The binder, an antibody Fv, covers a surface of the head-to-tail stopper protein made of several strands and their neighboring loops, where hydrophobic side chains lie among polar and charged ones.

Target sequence: MPLNISDYQTVIPTRVVDEANNTRAPLPPIDVVAFLDEPQVLLDSQGKRFVQTGILRVRRGSDLKAGDEVLLPEGIFGVVGAPTGNRNHCMTGADFGWARYKIRRGG

Starting binder: VH: QVQLVQSGAEVKKPGSSVKVSCKAFGGSFDDYIISWVRQAPGQGLEWMGRIIPMAGTANYAQKFQGRVTLIADKSTNTAYMELSSLRSEDTAVYYCAGLDYKHIRGAFGIWGQGTMVTVSS VL: DIQMTQSPSSLSASVGDRVTITCRASQGIFNYLAWYQQKPEKAPKSLIYAASKLQSGVPSRFSGSGSGTDFTLTISSLQPEDFATYYCQQYNGLPLTFGGGTKVEIK

Folding the sequences together gives this model.
Amino acid sequence: MPLNISDYQTVIPTRVVDEANNTRAPLPPIDVVAFLDEPQVLLDSQGKRFVQTGILRVRRGSDLKAGDEVLLPEGIFGVVGAPTGNRNHCMTGADFGWARYKIRRGG
Amino acid sequence: QVQLVQSGAEVKKPGSSVKVSCKAFGGSFDDYIISWVRQAPGQGLEWMGRIIPMAGTANYAQKFQGRVTLIADKSTNTAYMELSSLRSEDTAVYYCAGLDYKHIRGAFGIWGQGTMVTVSS
Amino acid sequence: DIQMTQSPSSLSASVGDRVTITCRASQGIFNYLAWYQQKPEKAPKSLIYAASKLQSGVPSRFSGSGSGTDFTLTISSLQPEDFATYYCQQYNGLPLTFGGGTKVEIK
Repeated sequence: MPLNISDYQTVIPTRVVDEANNTRAPLPPIDVVAFLDEPQVLLDSQGKRFVQTGILRVRRGSDLKAGDEVLLPEGIFGVVGAPTGNRNHCMTGADFGWARYKIRRGG
Repeated sequence: QVQLVQSGAEVKKPGSSVKVSCKAFGGSFDDYIISWVRQAPGQGLEWMGRIIPMAGTANYAQKFQGRVTLIADKSTNTAYMELSSLRSEDTAVYYCAGLDYKHIRGAFGIWGQGTMVTVSS
Repeated sequence: DIQMTQSPSSLSASVGDRVTITCRASQGIFNYLAWYQQKPEKAPKSLIYAASKLQSGVPSRFSGSGSGTDFTLTISSLQPEDFATYYCQQYNGLPLTFGGGTKVEIK
């Protein structure tokens, strides 16, 4: 048993239920560990923008999808796609007790 | 619309504790994240922490870690803030404020009326 | 922690004046910025969220702009009921932090 796994935090995901009005509903609580990159500044024709990416490790049983959002102490992050990375290995990630999700805010 | 109603003013001695209540009417606390914000006389606003009733978790500002405890009682639709080891600089108005999950990218849309806590010898 | 520096700390103005209040964050906060109005012995009232979006029921003379680190609240034509203290607040991440406030007084 790993003794020093980072403390899990329990967070409430939200999902869009009315796209015309951008209305969201909360989903069941999930236990997560977040690994966040340093925020980055992007410059384009629309000016200065801030982006932050990261990885969310989630206990098995999560129903997260692309477009869902999670409220972390560090801010509100959007879920980017299905569980990612080593998909052949991660197809059973939930079966091994964990799934990995890319998350992003800004941009 | 949900309304937050707080307990009445309190006068406390240094070293004691205070427990302020914040009761929701017209809706369920499960739809909100409840923050506690204080304001010393003539001063600005200071966030103390929040409780997430749906998740049963709280987050605290470092300044108050170890002295503040936030509680949500779903059966009474009431949040509590307990601040221990009171000092004179804890004299302030204490507010509870709610953030609706439907508009999680928004500001605090509902506020209690405030509770004055005076700490004096 | 994200420090919010608000300026000016106070100002005197007449009814009809254009008032501009600035708020600077010590690091990028995207558009996760709110503006509040507070009158004496009252709880704060939300005016602006997401840096520029007007809260329901708030007069259109109030507007917000900015992203990243530099933000502005503008009152296009000051009314008698607008004499109050104004606070910015970041909700990019915890701890949530407020600016020091700007007291708008009658000249």

Numbering runs sequentially along each chain and follows no antibody scheme. Binder residues are marked VH or VL; unmarked residues belong to the target. All structures and binding outcomes here come from prediction, not measurement. Each design is compared with the parent, the best design up to that point.

## Design 1: two CDR3 loops

VH I104V shortens a side chain resting against Ile76, while VL G93L enlarges a residue that only grazes Pro73, Glu74 and Gly75. The result is a large predicted loss. No reliable bound structure emerges, so the cause is uncertain: valine may reach Ile76 poorly, or leucine may crowd a spot suited to glycine.

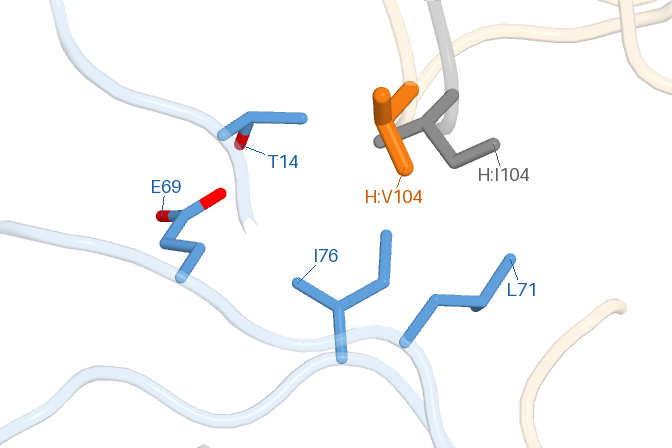
VH I104V near Thr14, Glu69, Leu71 and Ile76, with the old side chain gray, the new one orange and target residues blue. The close-ups each come from a single predicted structure, whose polar contacts are dashed; the description keeps to bonds found in a majority of the models.

## Design 2: VH 57 and 105

The changes are VH T57A/R105V. VH Thr57 brushes Thr10, and VH Arg105 forms a salt bridge with Glu69 while lying against Ile76. Predicted affinity is far lower, and the binder cannot be placed with confidence. Valine offers nothing to the Glu69 carboxylate, a plausible cost, though the alanine may contribute.

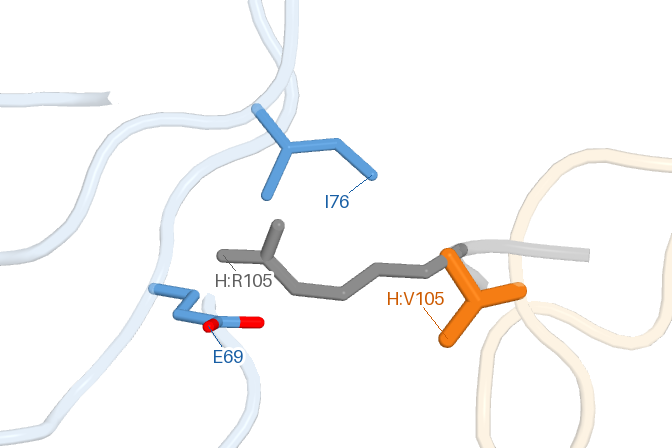
VH R105V beside Glu69 and Ile76, with the variant laid onto the parent's pose.

## Design 3: adjacent CDR-H3 positions

VH Y101I/K102P replaces a tyrosine sitting on Ile12 and Pro26 and a lysine that skims Arg24. The pair is predicted to be tolerated, with little net change, and is not kept. VH Ile101 retains Pro26 but loses Ile12, while VH Pro102 makes a backbone-to-backbone hydrogen bond with Arg24 and VH His103 gains a hydrogen bond to Thr23. These bonds may offset the lost packing.

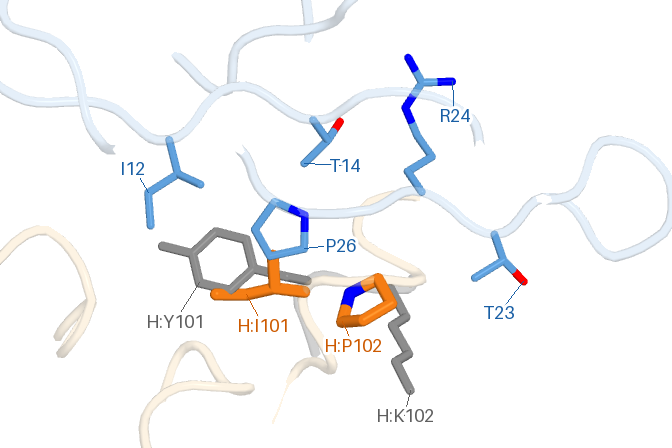
VH Y101I/K102P with Ile12, Thr14, Thr23, Arg24 and Pro26.

## Design 4: VH 101 and 105

VH Y101F/R105H removes the hydroxyl from the ring on Ile12 and Pro26 and swaps the arginine that contacts Glu69 and Ile76. This is a better predicted binder and becomes the parent. VH Phe101 keeps the ring's partners, and VH His105 hydrogen-bonds to Glu69 while packing against it and Ile76. A salt bridge thus appears dispensable when a polar partner remains, although either change could supply the gain.

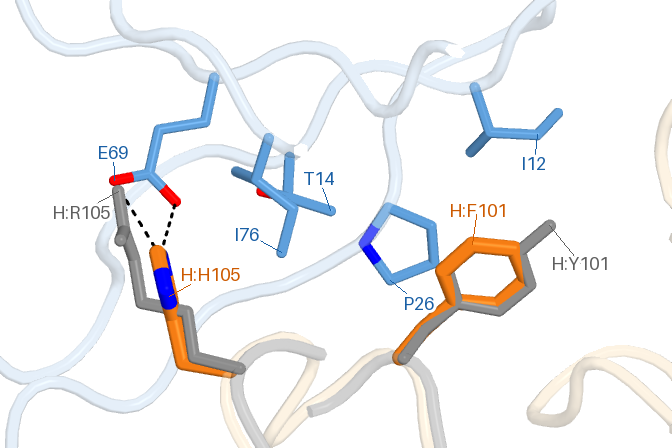
VH Y101F/R105H with Ile12, Thr14, Pro26, Glu69 and Ile76.

## Design 5: two serines

In the parent, VH Ala55 nestles against Thr10 and Ile12, and VH His105 engages Glu69 and Ile76. VH A55S/H105S is predicted to be very damaging, leaving no trustworthy model of the complex. Serine is probably too short to do the histidine's work, and at VH 55 it brings a hydroxyl to a largely nonpolar contact.

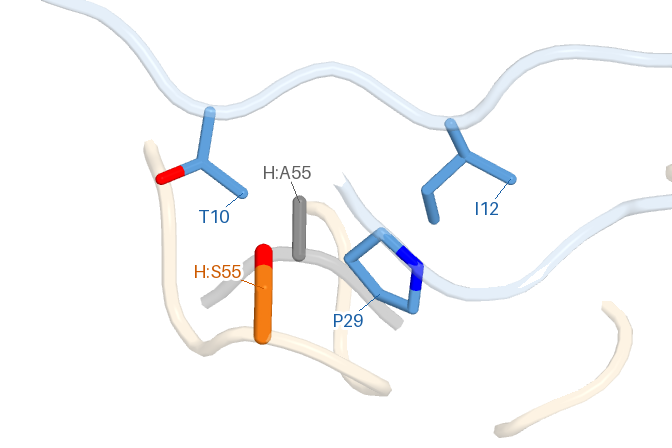
VH A55S near Thr10, Ile12 and Pro29.

## Design 6: CDR-L1 aromatics

VL F30V/Y32F alters a ring spread across Phe50, Val51, Arg105 and Gly106, and a tyrosine in light contact with Ile76 and Arg105. Predicted affinity is lower. VL Val30 reaches only Gly106, and VL Phe32 has no persistent contact. A small branched side chain seems unable to cover this broad patch, and the missing hydroxyl may also matter.

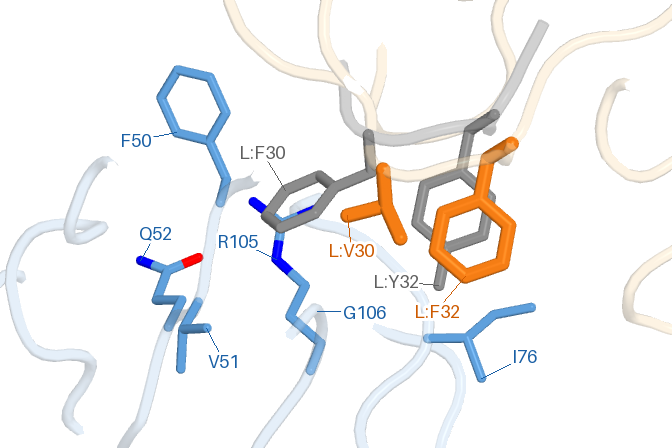
VL F30V/Y32F with Phe50, Val51, Gln52, Ile76, Arg105 and Gly106.

## Design 7: two added rings

VH M54F/K102Y replaces a methionine lying on Ile12 and Pro26 and a lysine whose backbone, in this parent, hydrogen-bonds to that of Arg24. A large predicted loss follows, with no dependable docking. A rigid ring may fit poorly where a flexible chain lay, but the two changes cannot be separated.

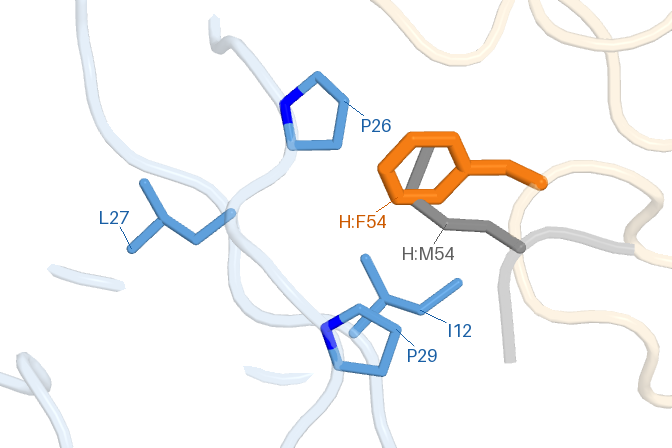
VH M54F near Ile12, Pro26, Leu27 and Pro29.

## Design 8: VH 54 and 106

VH M54K/G106S changes the same methionine on Ile12 and Pro26, plus a glycine with no lasting target contact. The combination is predicted to be advantageous and is carried forward. VH Lys54 keeps the methionine's partners, presumably using its hydrocarbon stem, and VH Ser106 still makes no stable contact. The contacts do not explain the gain.

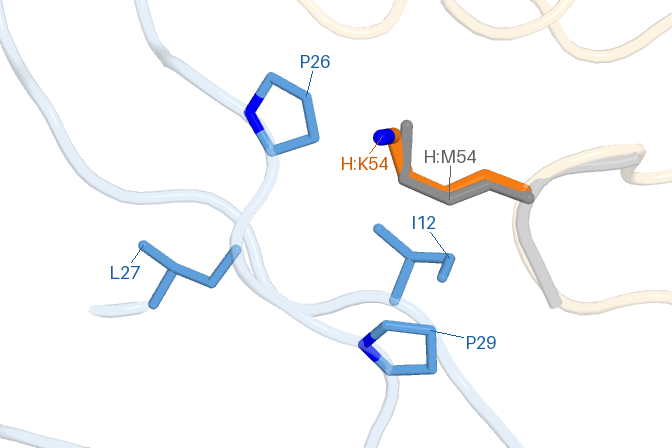
VH M54K near Ile12, Pro26, Leu27 and Pro29.

## Design 9: VH 33 and 108

VH I33V/F108L trims a residue that grazes Leu71 and another that makes no consistent contact. Predicted affinity is higher, making this the new parent. Neither position changes its contacts, but VH Phe101 now also reaches Thr14, and VL Tyr32 hydrogen-bonds to the Ile76 backbone. The smaller side chains may let neighboring loops settle closer to the target.

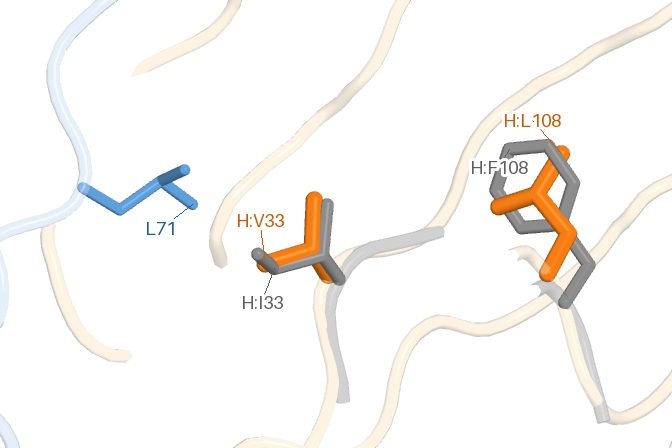
VH I33V/F108L shown with Leu71.

## Design 10: a serine in each chain

VH H105S replaces the partner of Glu69 and Ile76, and VL F30S the ring over Phe50, Val51, Arg105 and Gly106. This is a much poorer predicted binder, with no credible placement on the target. Shrinking both side chains probably strips packing from separate parts of the interface at once.

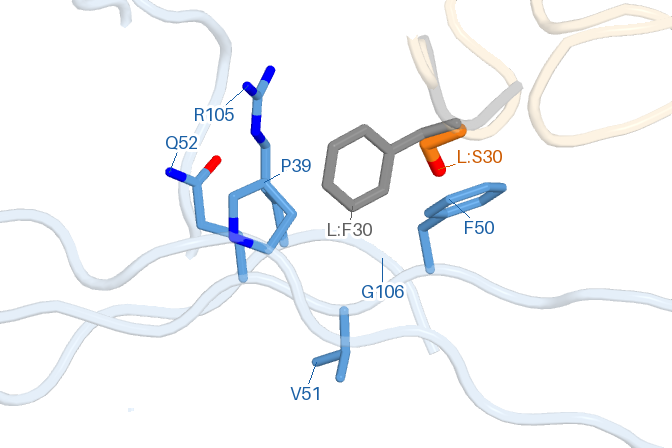
VL F30S near Phe50, Val51, Arg105 and Gly106, with the variant laid onto the parent's pose.

## Design 11: VH 59 and 104

VH N59D/I104V puts a charge on a residue that brushes Pro73 and shortens the one against Ile76. The predicted loss is large, and the binding mode is left unresolved. VH Val104 is shared with design 1, which suggests that isoleucine's extra carbon matters, though the aspartate could also be costly.

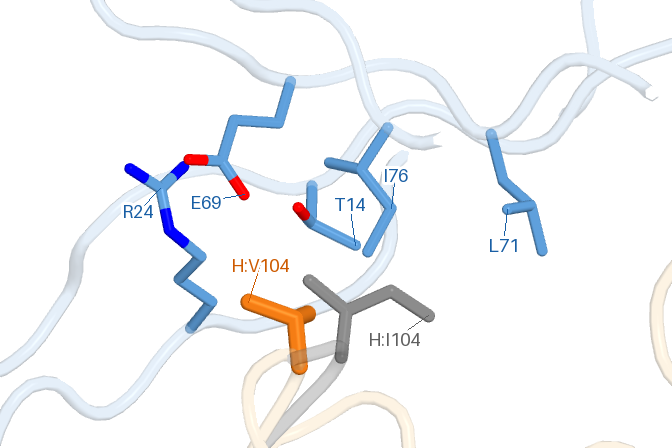
VH I104V near Thr14, Arg24, Glu69, Leu71 and Ile76.

## Design 12: two methionines

VH A55M/I104M lengthens the side chain touching Thr10 and Ile12 and the one touching Ile76. Predicted affinity falls steeply, and no convincing complex is found. Methionine keeps both sites hydrophobic, so shape is the likelier problem: it may overfill the alanine's space or lack isoleucine's branched fit.

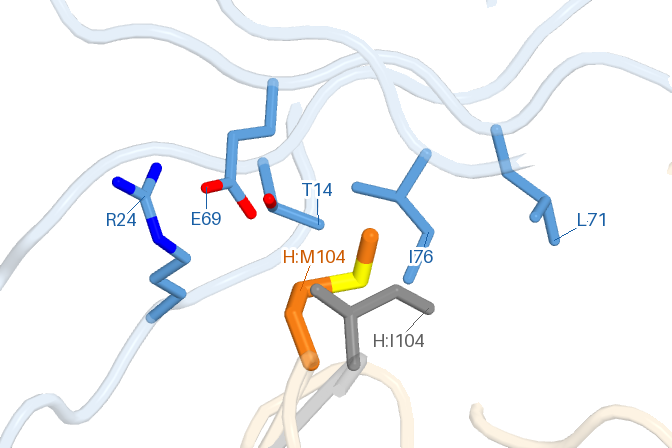
VH I104M near Thr14, Arg24, Glu69, Leu71 and Ile76.

## Design 13: VL 30 and 94

VL F30M/L94P changes the ring on Phe50, Val51, Arg105 and Gly106, and a leucine that lies against Pro73 and hydrogen-bonds to it, backbone to backbone. The pair is predicted to be highly damaging.

VL Met30 touches only Gly106, and VL Pro94, lacking a backbone NH to donate, meets Glu74 instead of Pro73. The binder appears to shift: VH Arg50 bonds to the Leu72 backbone, VH Ile52 meets Leu71 and VH Asn59 meets Pro73. These additions evidently do not compensate, and VH Phe101 also loses Thr14, VH Lys102 loses Thr23 and VL Tyr32 loses its bond to Ile76.

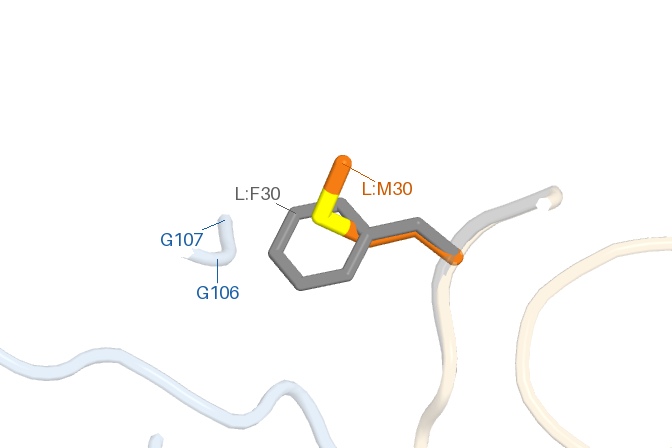
VL F30M near Gly106 and Gly107, with the parent laid onto the new pose.

## Design 14: VH 54 and VL 30

VH K54I places a branched residue where lysine lies across Ile12 and Pro26, and VL F30S removes the ring from the Phe50 patch. The outcome is a far poorer predicted binder whose position is uncertain. Every replacement of VL Phe30 so far accompanies a loss, making the ring a likely cause, though the isoleucine may share responsibility.

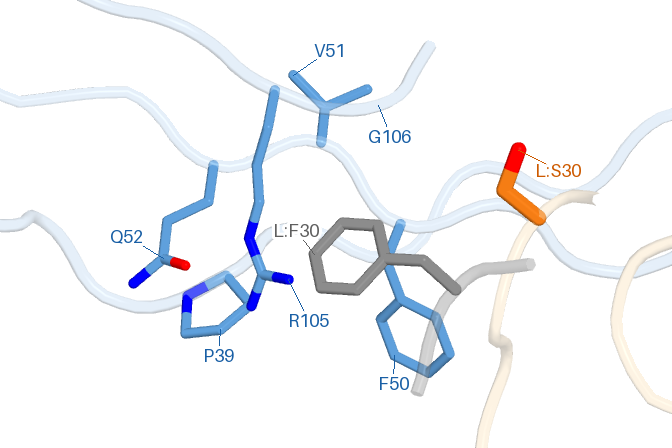
VL F30S near Phe50, Val51, Arg105 and Gly106.

## Design 15: VH 55 and 103

VH A55N/H103Y enlarges the alanine against Thr10 and Ile12 and a histidine at the fringe of Asn22 and Thr23. Predicted affinity is much lower, without a reliable bound structure. Serine, methionine and asparagine at VH 55 have all accompanied large losses, hinting at room for little beyond a methyl group, although each came with another change.

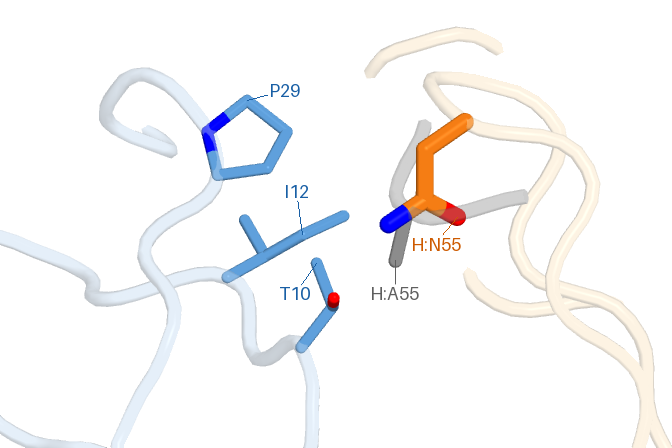
VH A55N near Thr10, Ile12 and Pro29.

## Design 16: two tyrosines

VH I52Y/F101Y changes a residue that skims Ile12 and restores the hydroxyl to the ring on Ile12, Thr14 and Pro26. This brings a large predicted loss. VH Tyr52 still only skims Ile12, while VH Tyr101 keeps Ile12 and Thr14, bonds to the Ile12 backbone and gives up Pro26. Tyrosine reached Pro26 in the starting binder, so its displacement may reflect the new surroundings, including the bulk at VH 52.

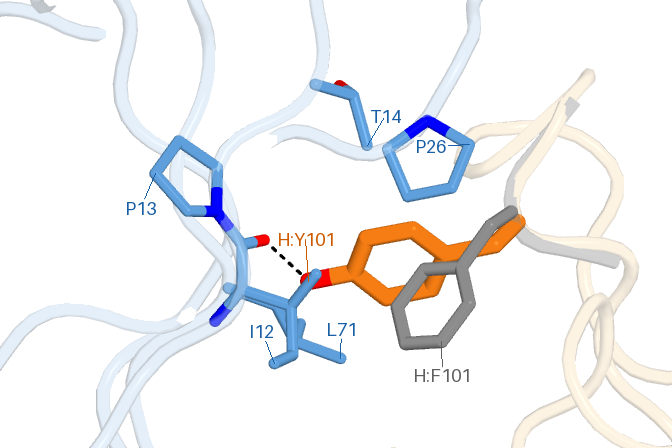
VH F101Y with Ile12, Pro13, Thr14, Pro26 and Leu71.

## Design 17: VH 50 and 57

VH R50L/T57A alters an arginine loosely touching Leu71, Leu72 and Pro73, and the threonine beside Thr10. The changes are predicted to be severely damaging, and no confident binding mode remains. Such light contacts do not account for this; either residue may help support the binder's loops.

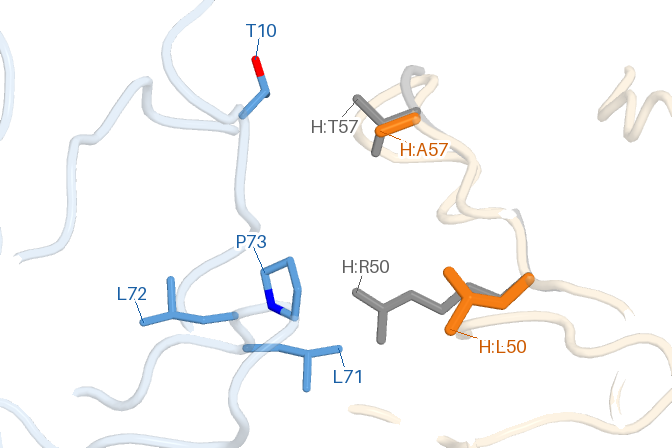
VH R50L/T57A near Thr10, Leu71, Leu72 and Pro73, with the variant laid onto the parent's pose.

## What the predictions favor

The best overall is design 9, carrying VH I33V/M54K/Y101F/R105H/G106S/F108L and an unchanged VL. It is a far better predicted binder than the start, with a moderately confident modelled interface.

Final binder: VH: QVQLVQSGAEVKKPGSSVKVSCKAFGGSFDDYVISWVRQAPGQGLEWMGRIIPKAGTANYAQKFQGRVTLIADKSTNTAYMELSSLRSEDTAVYYCAGLDFKHIHSALGIWGQGTMVTVSS VL: DIQMTQSPSSLSASVGDRVTITCRASQGIFNYLAWYQQKPEKAPKSLIYAASKLQSGVPSRFSGSGSGTDFTLTISSLQPEDFATYYCQQYNGLPLTFGGGTKVEIK

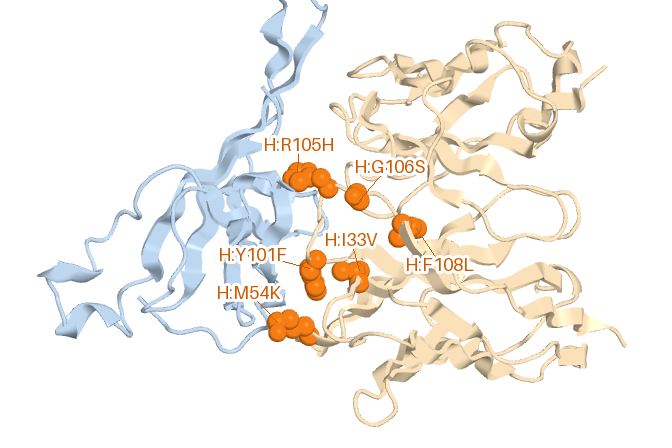
The final complex, with the target pale blue, the binder pale orange and side chains that differ from the start as orange spheres.

Because every design changes two positions, individual preferences remain inferences. Around Ile12 and Pro26, the predictions favor phenylalanine at VH 101, a long flexible side chain at VH 54 and a small alanine at VH 55. Beside them, the VH 102 backbone pairs with Arg24. Ile76 suits isoleucine at VH 104 and a hydrogen bond from VL Tyr32, while Glu69 suits a sizeable hydrogen-bond donor at VH 105, histidine or arginine.

The patch formed by Phe50, Val51, Arg105 and Gly106 favors the broad ring of VL Phe30. VL Asn92, never varied, hydrogen-bonds to Arg105, and VL Leu94 offers Pro73 both packing and a backbone bond.

The predictions argue against shrinking VH 105 to serine or valine, removing the ring at VL 30, reshaping VH 104, enlarging VH 55 or putting proline at VL 94. Modest trimming away from the main contacts, as at VH 33 and 108, can be favorable, but a light contact is no guarantee that a position is free to change.